Engineer: A lone tryptophan sits in a loop at the edge of this site, near the start of the target's chain. The target is a VbhA antitoxin domain-containing protein from Rathayibacter, possibly just one domain of it, and the binder is a 69-residue minibinder.

The target sequence is MSFNSRRWQVRTIVARVQATAAVGTAGLDTAARADRKLEILRIADGVDAGRVSNDEAVAAFERLAEELRPHSEGSLGSAGC

The starting binder is SEEEEEGLSPEEREEREMERRSRAFTRRLMRVFRQIQRAARRGESVTELNREYDEIEREFLRTFRRMFQ

Structure prediction before any mutation:
């Protein structure tokens, strides 16, 4: 089993895809959108270089996606109060 | 040659391929992003570069869409 081919576990790629989609749909202005895209690229580059573990990358991607989800602000079940 | 490389399962081969594609998308996106930053510093239009970035990003999402589920 090659450790180099495991730098990008499937769960890490999934988290990256979700974060990328969240940035694209979040309705951010141009500067904020560019900033979020750069952060995704920096995390991905860190994974490629071995500086960021899969656990660290997943957490970072998930945090970014969660901050940008439109339903976190009042169109989903959390608003049941 | 997959048997000579510790008999990778079909799932492990798929993971390798996805990793290669993910890295390739990262390199392409970083290259275009650097071009955008450079054009912005020179006062040049970034419109076409922004379109190229969005197109690569769309291809990335389409490539890995199956994993969204």
């Amino acid at each position: 089993m090659s450790f180099n081919s495991r730098r990008w576990q499937v769960r890490t790629i999934v988290a990256r895809v979700q974060a990328t989609a969240a940035v694209g749909t979040a309705g951010l202005d141009t500067a904020a959108r560019a900033d979020r895209k750069l952060e995704i690229l920096r995390i991905a580059d860190g994974v490629d270089a071995g500086r960021v573990s899969n656990d660290e990358a997943v957490a970072a991607f998930e945090r970014l996606a969660e901050e940008l989800r439109p339903h976190s602000e009042g169109s989903l079940g959390s608003a049941g109060c | 040659s997959e048997e000579e490389e510790e008999g990778l399962s079909p799932e492990e081969r798929e993971e390798r391929e996805m990793e290669r594609r993910s890295r390739a998308f990262t390199r392409r996106l970083m290259r275009v992003f650097r071009q955008i930053q450079r054009a912005a510093r020179r006062g040049e239009s970034v419109t076409e570069l922004n379109r190229e970035y969005d197109e690569i990003e769309r291809e990335f999402l389409r490539t890995f869409r199956r994993m969204f589920q």

How do they fit together?

Analyst: The structures and outcomes we discuss are computed predictions, plausible but unconfirmed by measurement. That tryptophan is target W8. Beside its loop, one target helix presents V10, I13, V14, R16, V17 and T20, and another stretch presents K37, L38, L41, A44 and D48. The binder lays two helices across them. Each candidate is compared with the incumbent, the best design so far.

Engineer: What does D54E/F64D do, in the binder's second helix?

Analyst: It ranks worse than the start. Binder D54 forms a salt bridge with target K37, and F64 rests on target I13. The candidate has no reliable pose, so its contacts are unknown, but a carboxylate is a poor partner for isoleucine, and the longer E54 may also contribute.

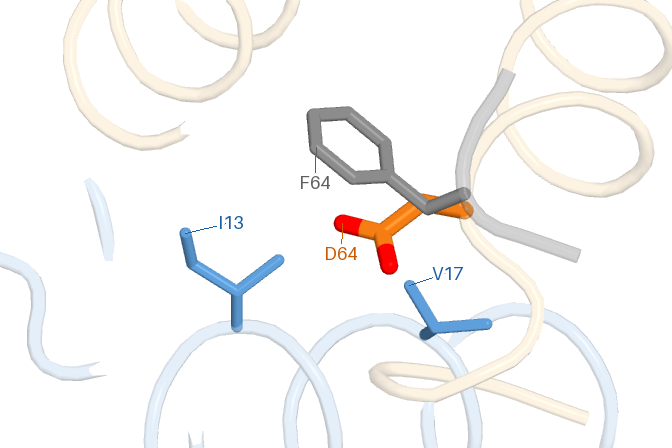
F64D overlaid on the earlier pose near target I13 and V17, with the old side chain gray, the new one orange and target residues blue. The close-ups each come from a single predicted structure, whose polar contacts are dashed; the discussion ignores those that don't recur across predictions.

Engineer: And E19M/F60K, one mutation in each helix?

Analyst: Predicted affinity decreases sharply. Binder E19 lies against target S5 and W8, while F60 covers target R16 and V17. The model cannot place this candidate with confidence. A lysine beside R16 might be repelled and would cover the valine poorly, though M19 could share the blame.

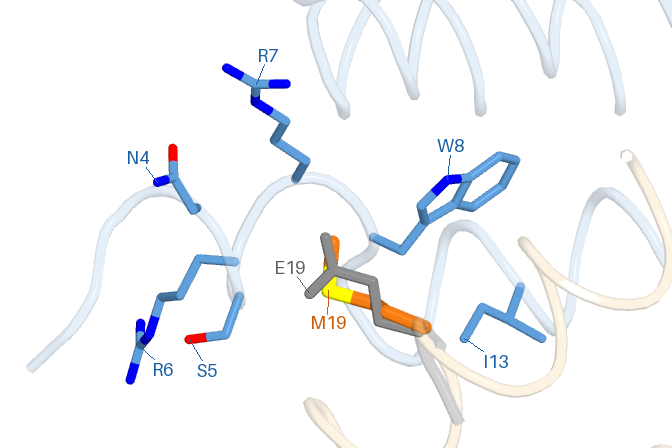
E19M laid onto the earlier pose, beside target residues N4 to W8 and I13.

Engineer: How does E12R/D54T fare?

Analyst: It scores below the incumbent. Binder E12 only grazes target R6, and arginine there would bring like charges together. Threonine at 54 cannot keep the salt bridge to target K37. Both are plausible costs, but the binding pose is uncertain.

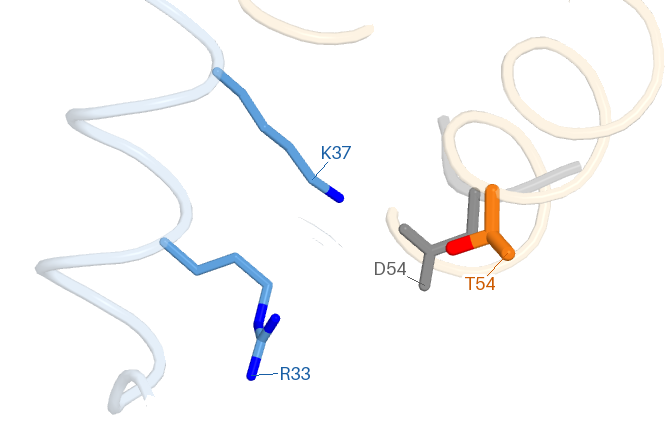
D54T with target R33 and K37.

Engineer: What about E57R/F68H?

Analyst: The modelled interaction gets much weaker, and no dependable pose emerges. Binder E57 touches target T20 and pairs with K37, so arginine presumably turns attraction into repulsion. Histidine also puts a more polar ring where F68 meets target V17 and Q18.

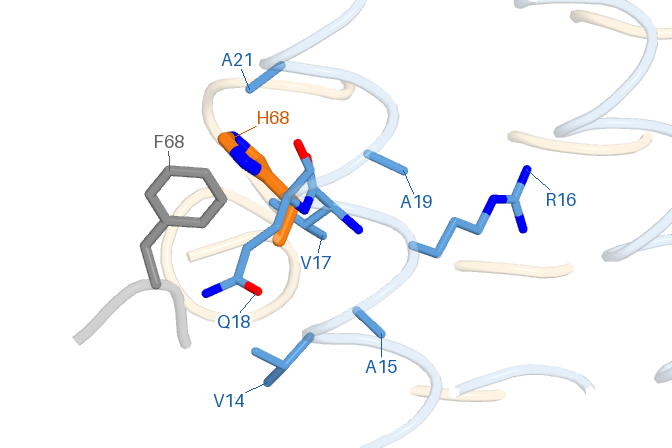
F68H superimposed on the earlier pose, with target V14 to A19 and A21.

Engineer: Where does T26I/F64Q land?

Analyst: Far below the incumbent. Binder T26 hydrogen-bonds to target R16 and sits against A44, and isoleucine has no hydroxyl for that bond. Glutamine replaces the nonpolar ring on target I13 with an amide. With the pose unresolved, either loss could be responsible.

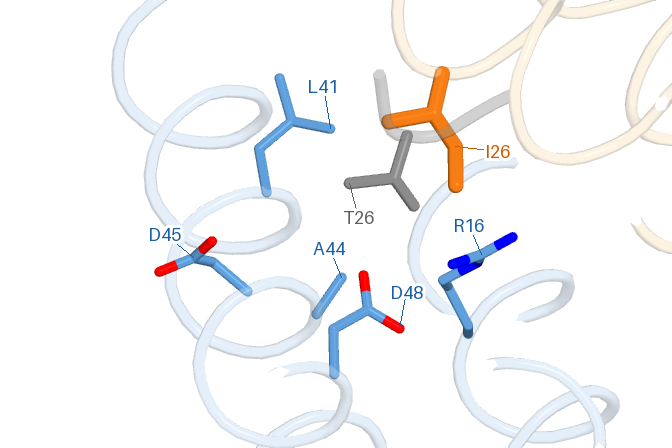
T26I among target R16, L41, A44, D45 and D48.

Engineer: What happens with R16Q/F64L?

Analyst: This pair is predicted to be damaging. The binder's own R16 touches target S5, and the candidate again lacks a trustworthy pose. Leucine keeps position 64 hydrophobic, so the size or shape of the ring may matter against target I13, but the accompanying mutation leaves that open.

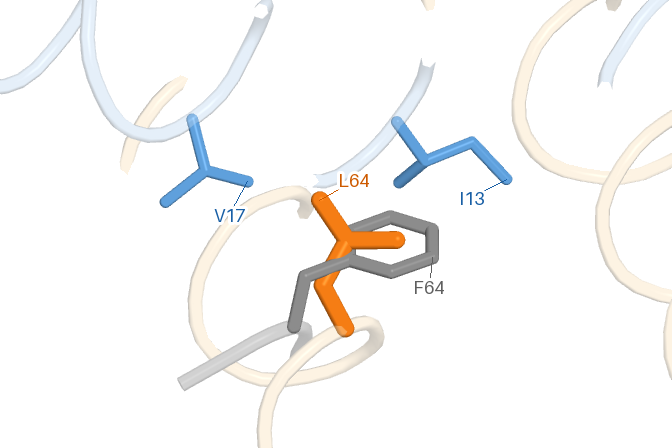
F64L next to target I13 and V17.

Engineer: How about E3A/L61I?

Analyst: It ranks better and becomes the incumbent. Binder position 3, in a loop, has no lasting target contact either way. L61 touches target V17 and T20, whereas I61 keeps just T20, and binder E19 loses target S5. These contacts do not explain the gain, and neither mutation can be credited alone.

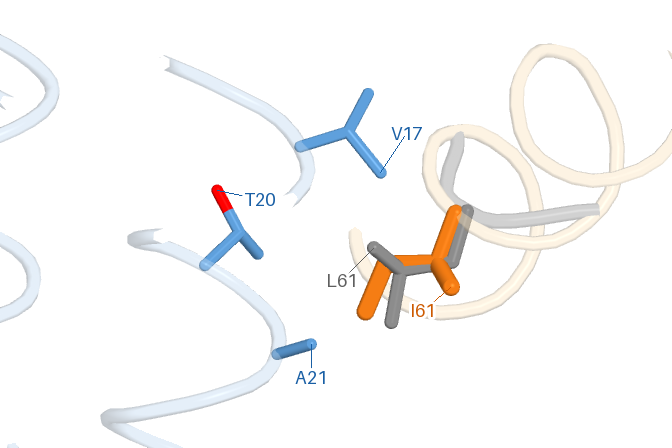
L61I with target V17, T20 and A21.

Engineer: On that background, what does E15A/F33E do?

Analyst: Predicted affinity decreases. In this incumbent, binder E15 makes a salt bridge with target R6, while alanine holds no steady contact. F33 spans target L38 and L41, but glutamate reaches only L38. Losing an ion pair and placing a charge beside leucines could both hurt.

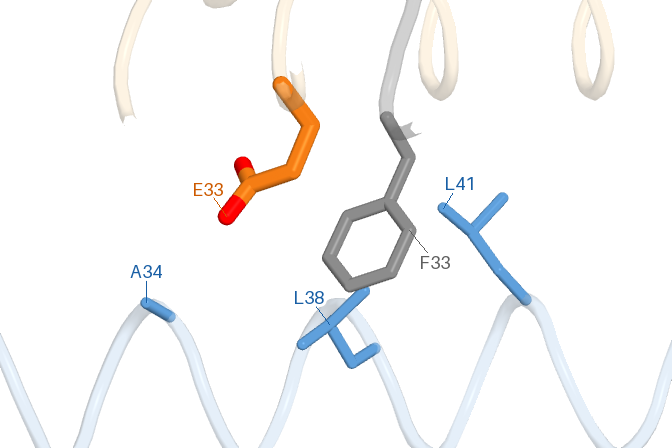
F33E near target A34, L38 and L41.

Engineer: And E15Q/E19V, both in the first helix?

Analyst: The candidate scores below the incumbent. Binder Q15 rests on target V10 in place of the salt bridge to R6. E19 lies against target R6 and W8, and valine retains only W8. Together they remove the negative charges near R6, which probably accounts for the drop.

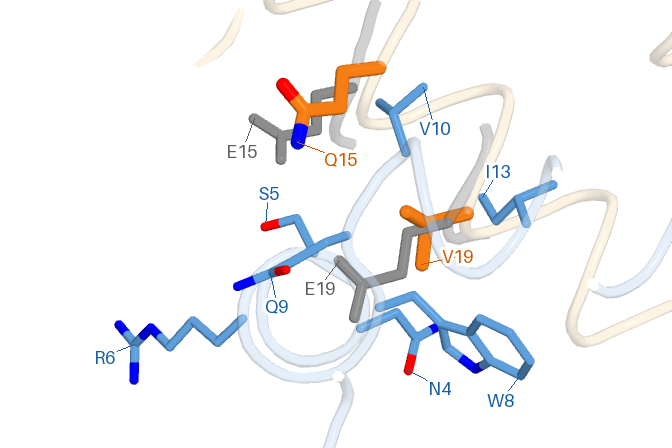
E19V and E15Q with target N4, S5, R6, W8, Q9, V10 and I13.

Engineer: What is the prediction for E15S/R23Y?

Analyst: A weaker modelled interaction. Serine at binder 15 hardly reaches target R6, and binder E19 loses its contact with that arginine too. Y23 sits against target D48 as R23 does, though without the complementary charge. The loosened hold on R6 is a likely contributor.

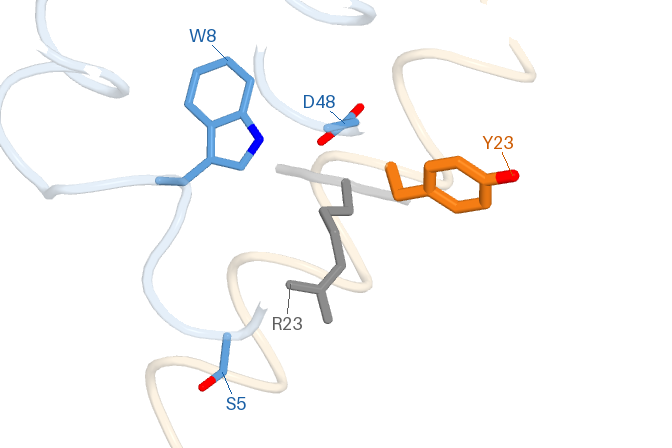
R23Y beside target S5, W8 and D48.

Engineer: How does L29I/F33M compare?

Analyst: It ranks far worse. Binder L29 and F33 both lean on target L41, and F33 also covers L38. The replacements are hydrophobic, yet the model finds no convincing pose. That suggests this patch needs particular shapes as well as nonpolar character.

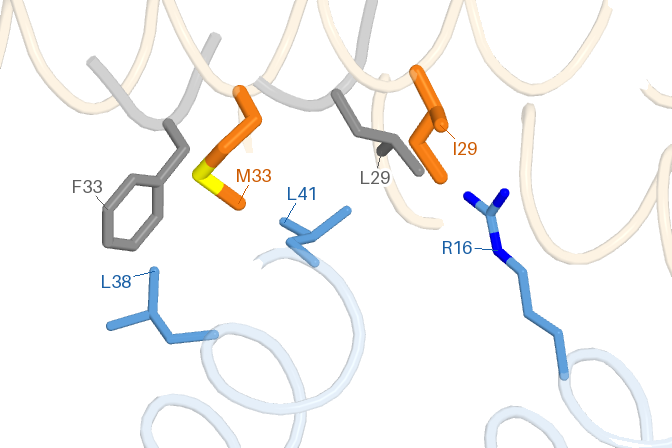
F33M and L29I with target R16, L38 and L41.

Engineer: What does E57G do by itself?

Analyst: The modelled interaction gets weaker. Binder E57 lies against target T20 and K37 and forms a salt bridge with the lysine, while glycine keeps no stable contact. As a single mutation, this points to the value of that side chain, although glycine may also loosen the helix.

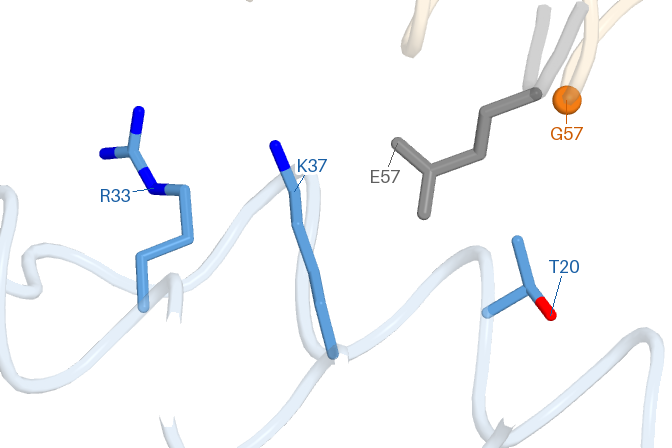
E57G near target T20, R33 and K37.

Engineer: And L29W alone?

Analyst: It is predicted to be severely damaging. Binder W29 keeps the leucine's contact with target L41 and additionally reaches R16, so the contacts alone do not explain the loss. The bulky ring may crowd R16 or disturb how the helix sits.

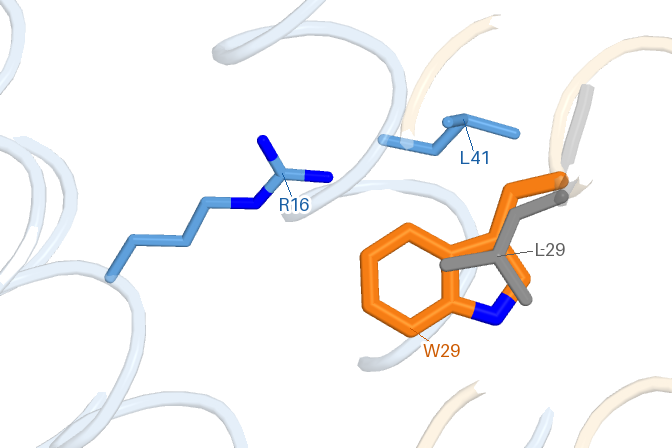
L29W with target R16 and L41.

Engineer: What about S22N?

Analyst: Predicted affinity increases greatly, and this candidate takes over as incumbent. Binder S22 only rests on target I13 in the preceding design. Asparagine keeps that contact, reaches W8 and hydrogen-bonds to R16. Elsewhere, binder E19 shifts from target R6 to R7, and F68 gains I13. The amide seems to have the length and polarity to tie the tryptophan loop to the neighbouring helix, and this single mutation earns the credit.

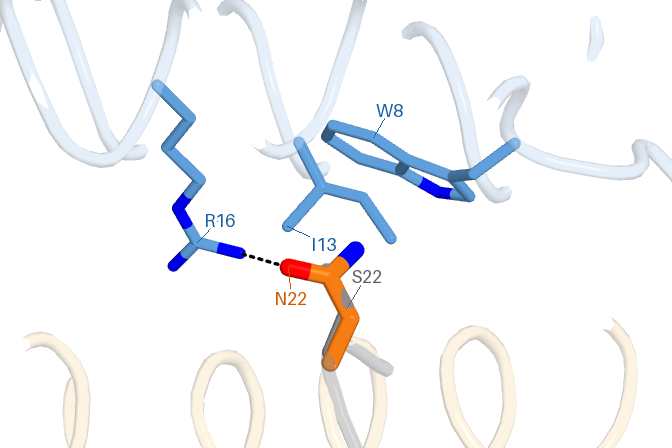
S22N with target W8, I13 and R16.

Engineer: With N22 in place, how does E57T/F68Y do?

Analyst: It scores far below the incumbent. Binder T57 gives up the salt bridge to target K37 and only brushes T20. F68 now covers target V10, I13 and V14, but tyrosine keeps just V14. Its hydroxyl may suit that nonpolar surface poorly, though the two effects cannot be separated.

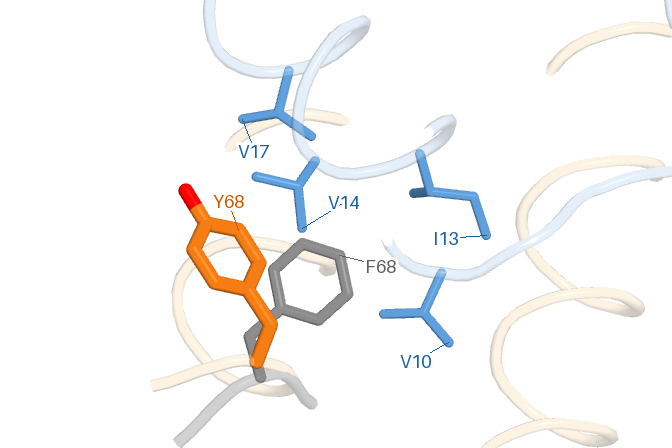
F68Y near target V10, I13, V14 and V17.

Engineer: What comes of M30L/E57D?

Analyst: The pair is predicted to be advantageous and is carried into a new incumbent. Binder L30 sits on target L41 as methionine does. D57 retains both T20 and the salt bridge to K37, and binder T26 picks up target A44. The shorter side chains may let the helices settle more snugly, but which mutation helps is unknown.

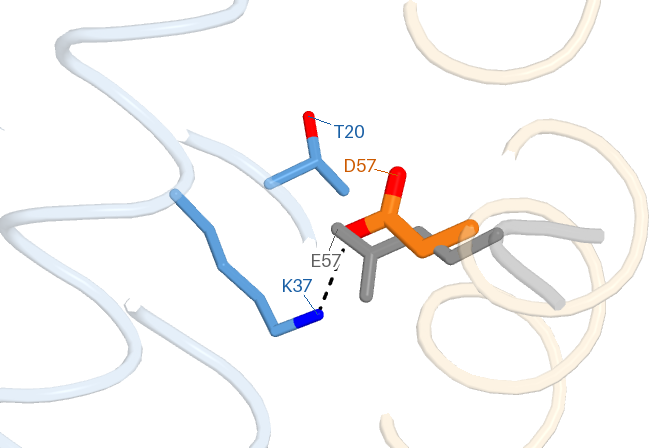
E57D with target T20 and K37.

Engineer: And E15V/D54Y?

Analyst: Predicted affinity falls steeply. Binder V15 keeps the contact with target V10 but loses the salt bridge to R6. D54 pairs with both target R33 and K37, whereas tyrosine scarcely touches K37. Binder F33 also loses target L41. Removing acids at both ends of the interface probably weakens its anchoring.

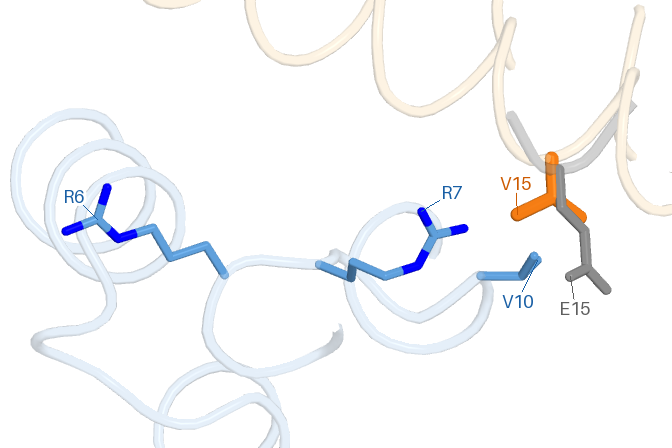
E15V beside target R6, R7 and V10.

Engineer: Which design is best overall?

Analyst: The one carrying E3A/S22N/M30L/E57D/L61I. It ranks far better than the start, and its predicted interface is confident.

Its sequence is SEAEEEGLSPEEREEREMERRNRAFTRRLLRVFRQIQRAARRGESVTELNREYDEIDREFIRTFRRMFQ

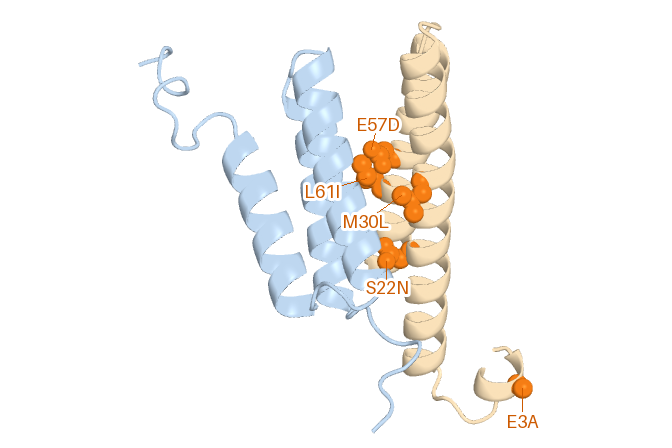
The whole final complex, with the target pale blue, the binder pale orange and side chains that differ from the start as orange spheres.

Engineer: So what does this target want from a binder?

Analyst: The predictions favor a nonpolar middle with acids at either end. Binder L29, L30 and F33 gather on target L41, with F33 extending to L38 and Y53 lying against K37 and L41. Binder F60, I61, F64 and F68 cover the target helix from I13 to A21.

Within that middle, target R16 favors small polar partners. Asparagine at binder 22 is the clearest single gain, hydrogen-bonding to R16 while touching W8 and I13, and T26 bonds to the same arginine. At one end, binder E15 pairs with target R6, and E19 hydrogen-bonds to the backbone of W8. At the other, D54 pairs with target R33 and K37, and D57 with K37. Binder R58 remains close to target R33, a like-charge pairing that no candidate addresses.

The predictions argue against tryptophan at binder 29 and glycine at 57. They also disfavor removing the acids at 15, 54 and 57 or replacing the phenylalanines at 33, 60, 64 and 68, though that evidence comes mostly from paired mutations. Even a hydrophobic replacement should be chosen for its shape, since a bigger side chain can touch more of this target and still rank worse.